# An antibody at the surface of a Toprim domain protein

The surface we are looking at is built from helices and adjoining loops, with hydrophobic side chains lying among polar and charged ones. It belongs to our target, a Toprim domain-containing protein from a Candidatus Woesearchaeota archaeon.

Here is the target: MLAANDLLRLINRLVVEQPLIIVEGKKDEASLKTLGLSNIVTLTKPLYAVVEDAARQAQIVVILTDLDSKGKELYGVLRNGLQRHGIKIDDGLRKFLLRNTPLRQIEGLATFVENLHPSD

And here is the starting antibody Fv: VH: QVQLQESGPGLVKPSETLSVTCTVSGGSVSSKSVWWGWIRQPPGKGLEWIGSIYNLDIPFYNPSLKSRVTISVDTSKNQFSLKLSSVTAADTAVYYCARQRQPGPGEPPPPLRIVFGHWGQGTLVTVSS VL: DIQMTQSPSTLSASVGDSVTITCRASQSISSYLAWYQQKPGKAPKLLIYKASTLQSGVPSRFSGSGSGTEFTLTISSLQPDDFATYYCQQSLTLLGTFGQGTKLEIK

Folding the sequences together gives this model.
Amino acid sequence: MLAANDLLRLINRLVVEQPLIIVEGKKDEASLKTLGLSNIVTLTKPLYAVVEDAARQAQIVVILTDLDSKGKELYGVLRNGLQRHGIKIDDGLRKFLLRNTPLRQIEGLATFVENLHPSD
Amino acid sequence: QVQLQESGPGLVKPSETLSVTCTVSGGSVSSKSVWWGWIRQPPGKGLEWIGSIYNLDIPFYNPSLKSRVTISVDTSKNQFSLKLSSVTAADTAVYYCARQRQPGPGEPPPPLRIVFGHWGQGTLVTVSS
Amino acid sequence: DIQMTQSPSTLSASVGDSVTITCRASQSISSYLAWYQQKPGKAPKLLIYKASTLQSGVPSRFSGSGSGTEFTLTISSLQPDDFATYYCQQSLTLLGTFGQGTKLEIK
């Protein structure tokens, strides 16, 4: 049984902090908004421009590209670019999803959480 | 059947902290998979969600209030409480506690879709000099 | 943030009438919309959730419909007990939002 409480605690921390979050598209953004996250940008520009825009406005960034092979490639490019600007990457949620869930498409996160059973 | 009862101070001075407590009976505040909420209603106005708490320690707050709001749970007294700091006259309202709707006996509600099926009767808190 | 706007603000009707109250969301909320009834001096009472599902114990003369951004509450064959204020609430996000209310008055 997945630990719904652990996932909700990670989400709650992000809702309190509202860090800048980079996602691939609008469906991903919509999924995160249902969880109370609001500081979200999509990949509508070349990756170097997304990195430069993020670096102007944030000190900590969460990267939530999809968890499949293409999304991992995008993650690597964005992470390297952001780190060159001195930006800290908060990987807590991404790592939890990779290690503890079968979820690979960020657009499905809200539905995934909705279908979780409580730990108790 | 679960019953909720608010108790509050009635009157609070500006700049002080408003504190309201919800006592739960006929059920447990520690019930797994259930959101407990606070909603307020200024006199003659509509409902405003203040915040909700899940599993004793996972709160979500209205962004317009978040720096002033704390929701906590006291399992030994079967209660959950609201504290709102630095109050002004705009915080005068009837304060309701509420519990997430449960689909059926023993069925956990969805963790994201918070709809309030049980409400306390409300307690008026007036902020005045 | 998702804003919920109800119309009309006030509605007058007679016993036996059918009435419709509208709730509009500033962005799509799928079907995650609830309706509450509140009488003076009393707590709100849940009527409908997920746009169209009646809460247990609610009379069948209450019905809800809609999806996306526009939702309606319909009350057929109004009874004296139905004159109250009605609120919609979006339940898509954890940061729930209520509409401003619609007061249903006896004509």

Each effect I describe is computed from a predicted structure, and nothing is measured. Numbering runs sequentially along each chain, without an antibody numbering scheme. We compare each candidate with the template, meaning the best design so far.

## The light-chain and heavy-chain CDR3 loops

We begin with light-chain L94V, in CDR-L3. We cannot say what the leucine touches, because the starting antibody has no reliable placement. With L94V in place, the target is predicted to be engaged far better. The valine rests against target N12, and its shorter, beta-branched shape may fit where leucine does not. This becomes the template.

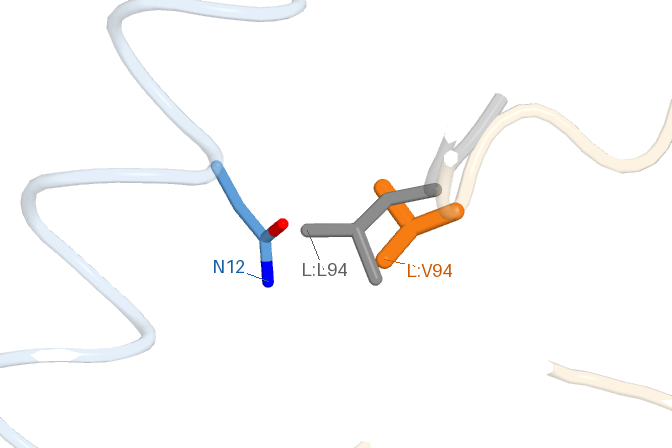
Light-chain L94V beside target N12, with the old binder laid onto the new pose, the old side chain gray, the new one orange and the target blue. Each close-up shows one of several predicted models, with close polar atoms joined by dashes; the discussion ignores those that don't recur across predictions.

The next candidate combines heavy-chain P109W and L112W, in CDR-H3, with light-chain V94L. The proline has no lasting contact, the leucine meets target L8 and V113, and the valine meets target N12. Here the trio sharply lowers predicted binding, and the antibody can no longer be placed reliably. Two tryptophans may crowd the interface, but restoring the light-chain leucine could be enough by itself.

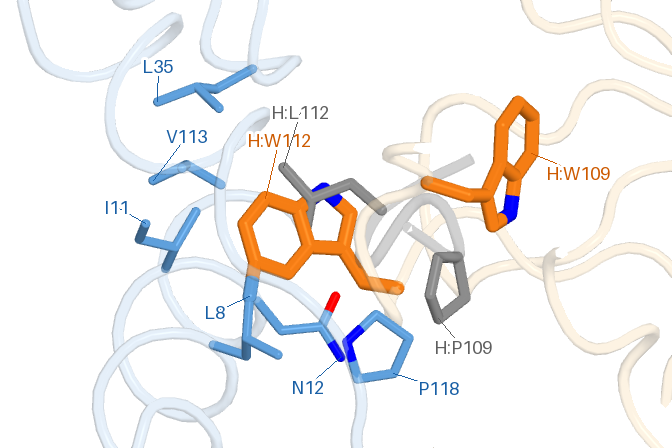
Heavy-chain L112W and P109W with target L8, I11, N12, L35, V113 and P118.

Now consider heavy-chain P108I, at a CDR-H3 proline that grazes target H117. Taken alone, this variant is expected to bind far less tightly than the template. No dependable pose emerges. So faint a contact hardly explains that; perhaps the proline ring holds the loop in shape.

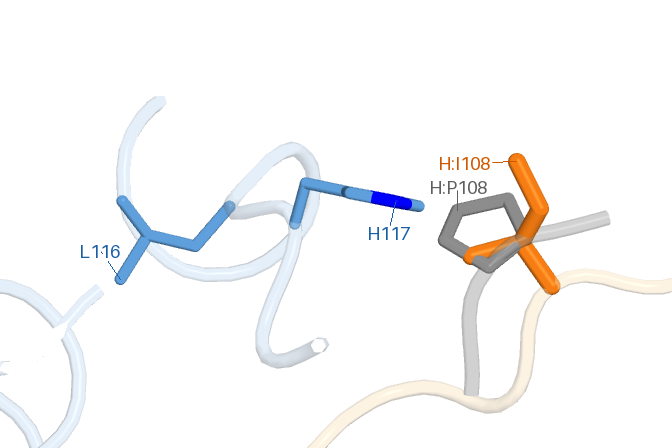
Heavy-chain P108I near target L116 and H117.

## Around the edges of the site

We pair heavy-chain N55H, in CDR-H2, with light-chain S30N, in CDR-L1. The original asparagine lies against target N5 and hydrogen-bonds to it, while the serine has no regular partner. The prediction places this pair above the template. The histidine only brushes target N5, the new asparagine brushes target T34, and heavy-chain K32 leaves target D120. These contacts do not explain the gain, but both substitutions carry forward.

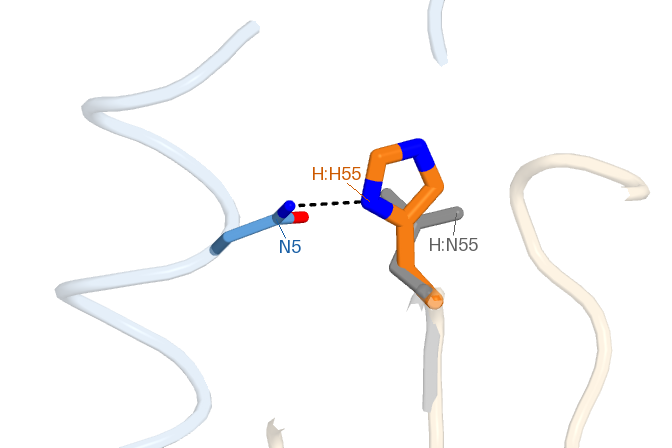
Heavy-chain N55H beside target N5.

Light-chain T93S removes a methyl group from a CDR-L3 threonine that sits against target V15 and G36. Following T93S, this binder is expected to hold the target less tightly. Serine scarcely reaches either residue, suggesting that the methyl supplies useful packing in this pose.

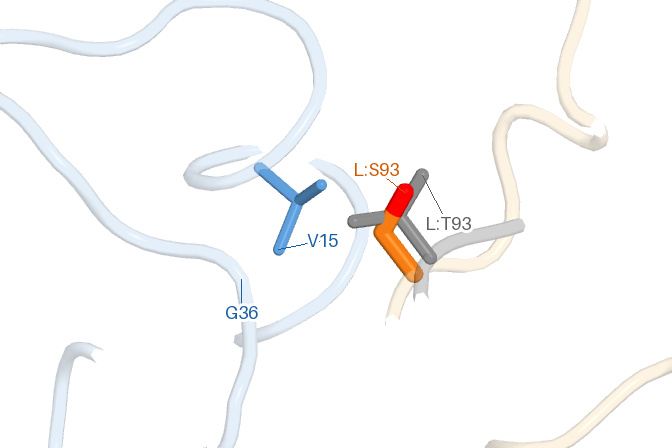
Light-chain T93S with target V15 and G36.

Heavy-chain V115T changes a CDR-H3 valine with no consistent target contact. With V115T in place, modelled engagement is worse than the template's. Threonine also stays clear of the target, while heavy-chain K32 picks up target D120 and light-chain L95 picks up target V15. The contacts leave the loss unexplained, though a hydroxyl might disturb the loop's own packing.

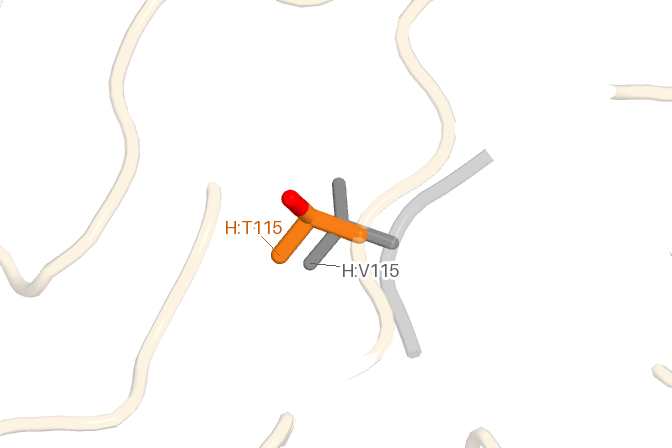
Heavy-chain V115T, with no target residue close enough to draw.

Now we put light-chain T93S and heavy-chain V115T together with heavy-chain H55G. In the template, the threonine meets target V15 and G36, the valine has no partner, and the histidine skims target N5. Here the combination raises predicted binding, and all three enter the template.

The antibody shifts. Light-chain S93 now lies against target T34, and neither new heavy-chain residue keeps a target contact. Heavy-chain I58 gains target L8 and N12, and the heavy-chain K32 backbone hydrogen-bonds to target D120. In exchange, heavy-chain P111 and L112 leave target L8, and heavy-chain R113 loses its hydrogen bond to the target T34 backbone. Notice that two of these substitutions hurt separately. Glycine's flexibility may permit a pose that suits them, but no candidate isolates it.

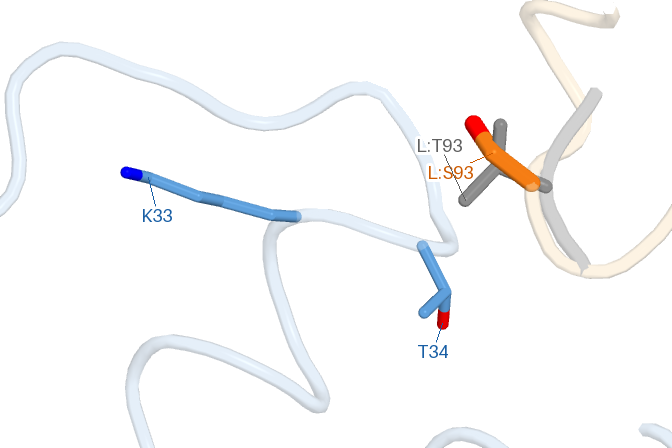
Light-chain T93S near target K33 and T34, with the old binder laid onto the new pose.

## Side chains facing the helices

Next come heavy-chain L112N and light-chain S93Y. The leucine nestles among target L35, A110, V113 and E114, with a backbone hydrogen bond to E114, and the serine touches target T34. The modelling puts this pair far below the template, with no trustworthy pose. A polar amide probably suits that largely hydrophobic patch poorly, and tyrosine may be too large, but we cannot separate the two effects.

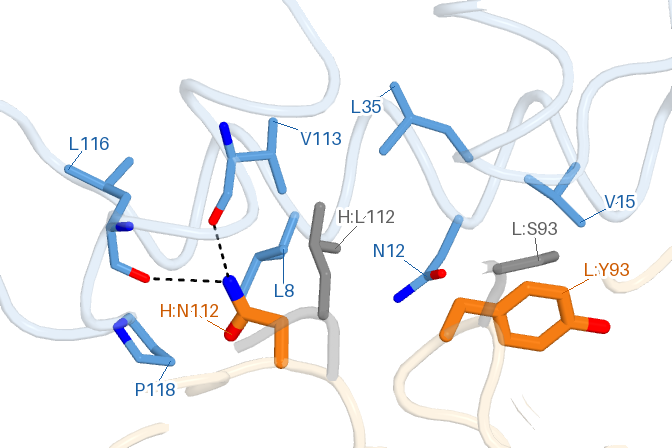
Heavy-chain L112N and light-chain S93Y with target L8, N12, V15, L35, V113, L116 and P118.

Heavy-chain F60A removes a CDR-H2 ring that covers target N12 and V15. Following F60A, the antibody is predicted to bind far less tightly. Alanine just reaches target V16, and the pose moves. Heavy-chain Y54 trades target N5 and L8 for R9, and heavy-chain K32 loses its bond to target D120. Heavy-chain S33 and W35 find target N5 and N12, respectively, but apparently cannot replace a broad ring lying on the helix.

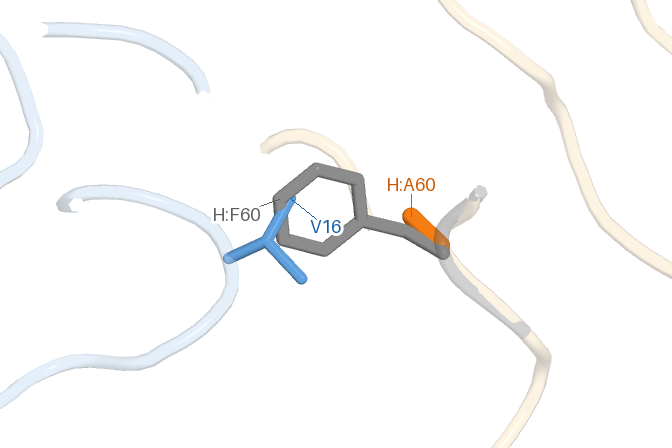
Heavy-chain F60A near target V16, with the old binder laid onto the new pose.

Light-chain V94F returns us to the valine, which now touches target L35 and makes a backbone-to-backbone hydrogen bond with target T34. With V94F in place, the target is engaged far worse in the prediction. The ring reaches target L8, L35, V113 and E114, and the antibody moves. CDR-H3 gains contacts along target N115 to H117, while heavy-chain K32, Y54 and P109 lose target D120, N5 and P118, respectively. Since leucine also fares badly here, the position seems to need something compact.

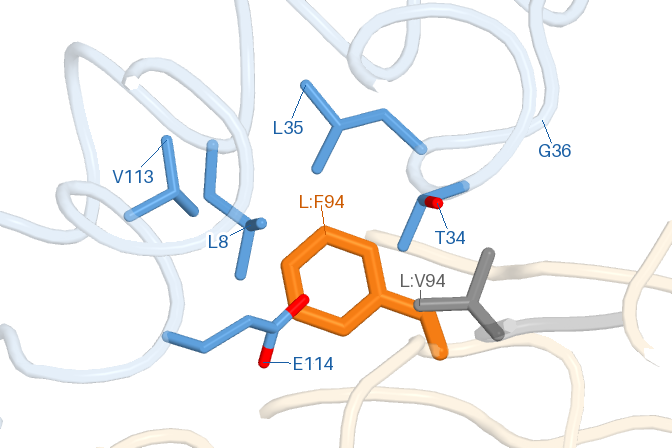
Light-chain V94F with target L8, T34, L35, G36, V113 and E114.

## Along the target's C-terminal tail

Heavy-chain P111I replaces a CDR-H3 proline resting on target A4 and E114. Here the substitution raises computed binding, and we keep it. Isoleucine touches target A4, L116, H117 and P118, plausibly giving the tail more nonpolar surface to lie against. Light-chain Y32 gains a hydrogen bond to target E114 as heavy-chain L112 loses its own, and heavy-chain Y54 leaves target N5.

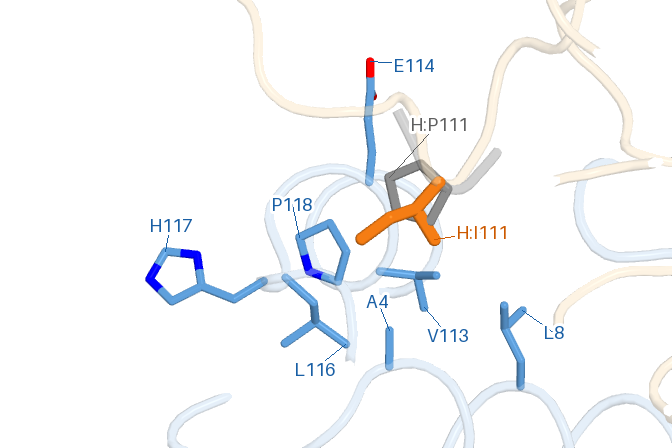
Heavy-chain P111I with target residues including A4, E114, L116, H117 and P118.

Heavy-chain I111Q changes that same isoleucine, between target A4 and the tail. On its own, this variant is expected to bind far less tightly than the template. Its placement becomes uncertain. A long, flexible side chain ending in an amide is probably hard to accommodate among these mostly nonpolar neighbours.

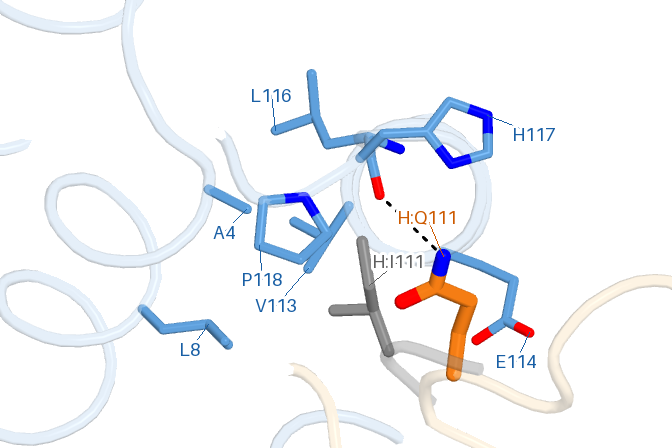
Heavy-chain I111Q with target residues including A4, L8, L116, H117 and P118.

In CDR-H1, heavy-chain S33E replaces a serine that hydrogen-bonds to target D120 through both backbone and side chain. The calculation places S33E far below the template. Glutamate lies against target P118 instead. Heavy-chain I111 gains target L8, but heavy-chain S31 and K32 lose hydrogen bonds to target D120 and N5, respectively. The likely trouble is a negative charge beside an aspartate, where the serine offers a hydrogen-bond donor.

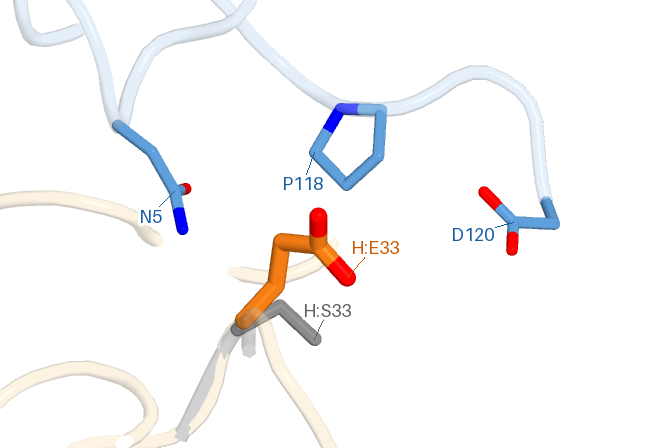
Heavy-chain S33E with target N5, P118 and D120.

## Across CDR-L3, CDR-H3 and CDR-H2

Light-chain G96L adds a side chain at a CDR-L3 glycine with no persistent target contact. Following G96L, the binder is predicted to hold the target more tightly, and it becomes the template. The leucine has no regular target partner either, so the contacts offer no explanation. It may stiffen the loop or fill space within the antibody.

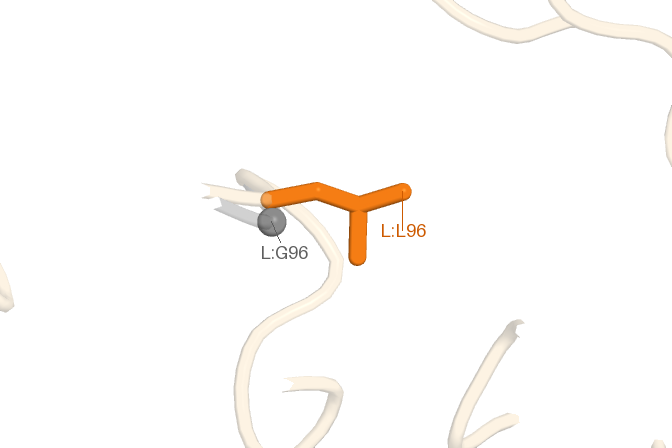
Light-chain G96L, with no target residue near enough to show.

Heavy-chain I111T revisits the isoleucine, which in this template meets target L8, L116 and P118. With I111T in place, predicted engagement is about as good as before, and the template keeps isoleucine. Threonine touches target A4 and P118 and hydrogen-bonds to the backbones of target V113 and E114. Heavy-chain S33 also gains target P118, and heavy-chain Y54 gains target N5. Isoleucine and threonine share a beta branch that proline and glutamine lack, so shape may matter more here than polarity.

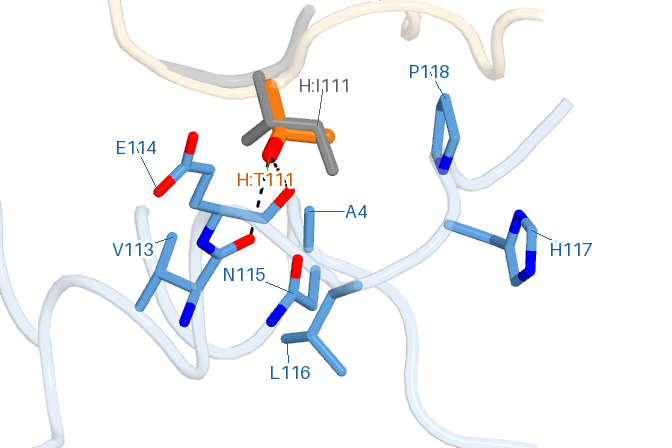
Heavy-chain I111T with target A4 and V113 through P118.

Heavy-chain I58W changes a CDR-H2 isoleucine seated among target N5, L8, R9 and N12. Here the substitution greatly lowers modelled binding, leaving no reliable pose. Those target residues line one face of a helix, and the space between them probably takes an isoleucine more easily than a rigid indole.

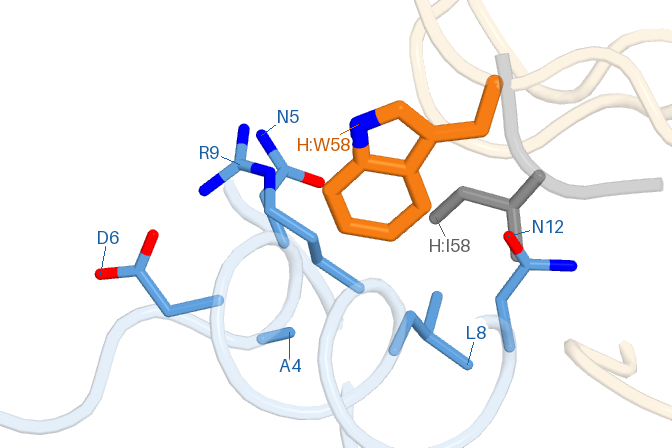
Heavy-chain I58W with target A4, N5, D6, L8, R9 and N12.

## The whole interface

The best design overall is the candidate that introduces light-chain G96L, and it is predicted to bind far better than the start. It carries heavy-chain N55G, P111I and V115T, with light-chain S30N, T93S, L94V and G96L, and its interface is modelled with confidence.

Here is its sequence: VH: QVQLQESGPGLVKPSETLSVTCTVSGGSVSSKSVWWGWIRQPPGKGLEWIGSIYGLDIPFYNPSLKSRVTISVDTSKNQFSLKLSSVTAADTAVYYCARQRQPGPGEPPPILRITFGHWGQGTLVTVSS VL: DIQMTQSPSTLSASVGDSVTITCRASQSINSYLAWYQQKPGKAPKLLIYKASTLQSGVPSRFSGSGSGTEFTLTISSLQPDDFATYYCQQSLSVLLTFGQGTKLEIK

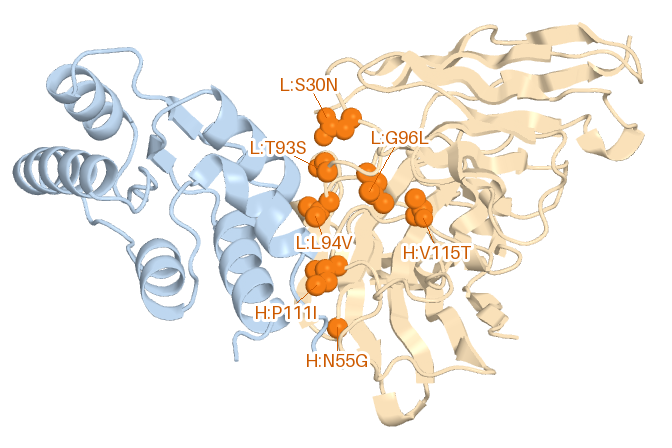
The final complex, with the target pale blue, the binder pale orange and side chains that differ from the start as orange spheres.

So what does this target want? Along its N-terminal helix, the predictions favor fitted hydrophobic side chains: heavy-chain I58 among target N5, L8, R9 and N12, and the heavy-chain F60 ring over target N12 and V15. Beside them, heavy-chain Y54 meets target L8 and heavy-chain D57 forms a salt bridge with target R9, though neither is varied here.

Around target T34 and L35, they favor a compact valine at light-chain 94. Heavy-chain L112 covers the neighbouring hydrophobic patch, although its role is never isolated, and target E114 finds polar partners in heavy-chain R113 and light-chain Y32. At the tail, they favor isoleucine or threonine at heavy-chain 111, and small hydrogen-bond donors, heavy-chain S31 and S33, facing target D120. With little or no direct contact, proline at heavy-chain 108 and leucine at light-chain 96 are also preferred.

The predictions argue against extra bulk at heavy-chain 58 or light-chain 94, removing the ring at heavy-chain 60, glutamine at heavy-chain 111, and an acid beside target D120. They also suggest judging substitutions in context, because one that hurts alone can belong to a better combination when the pose changes.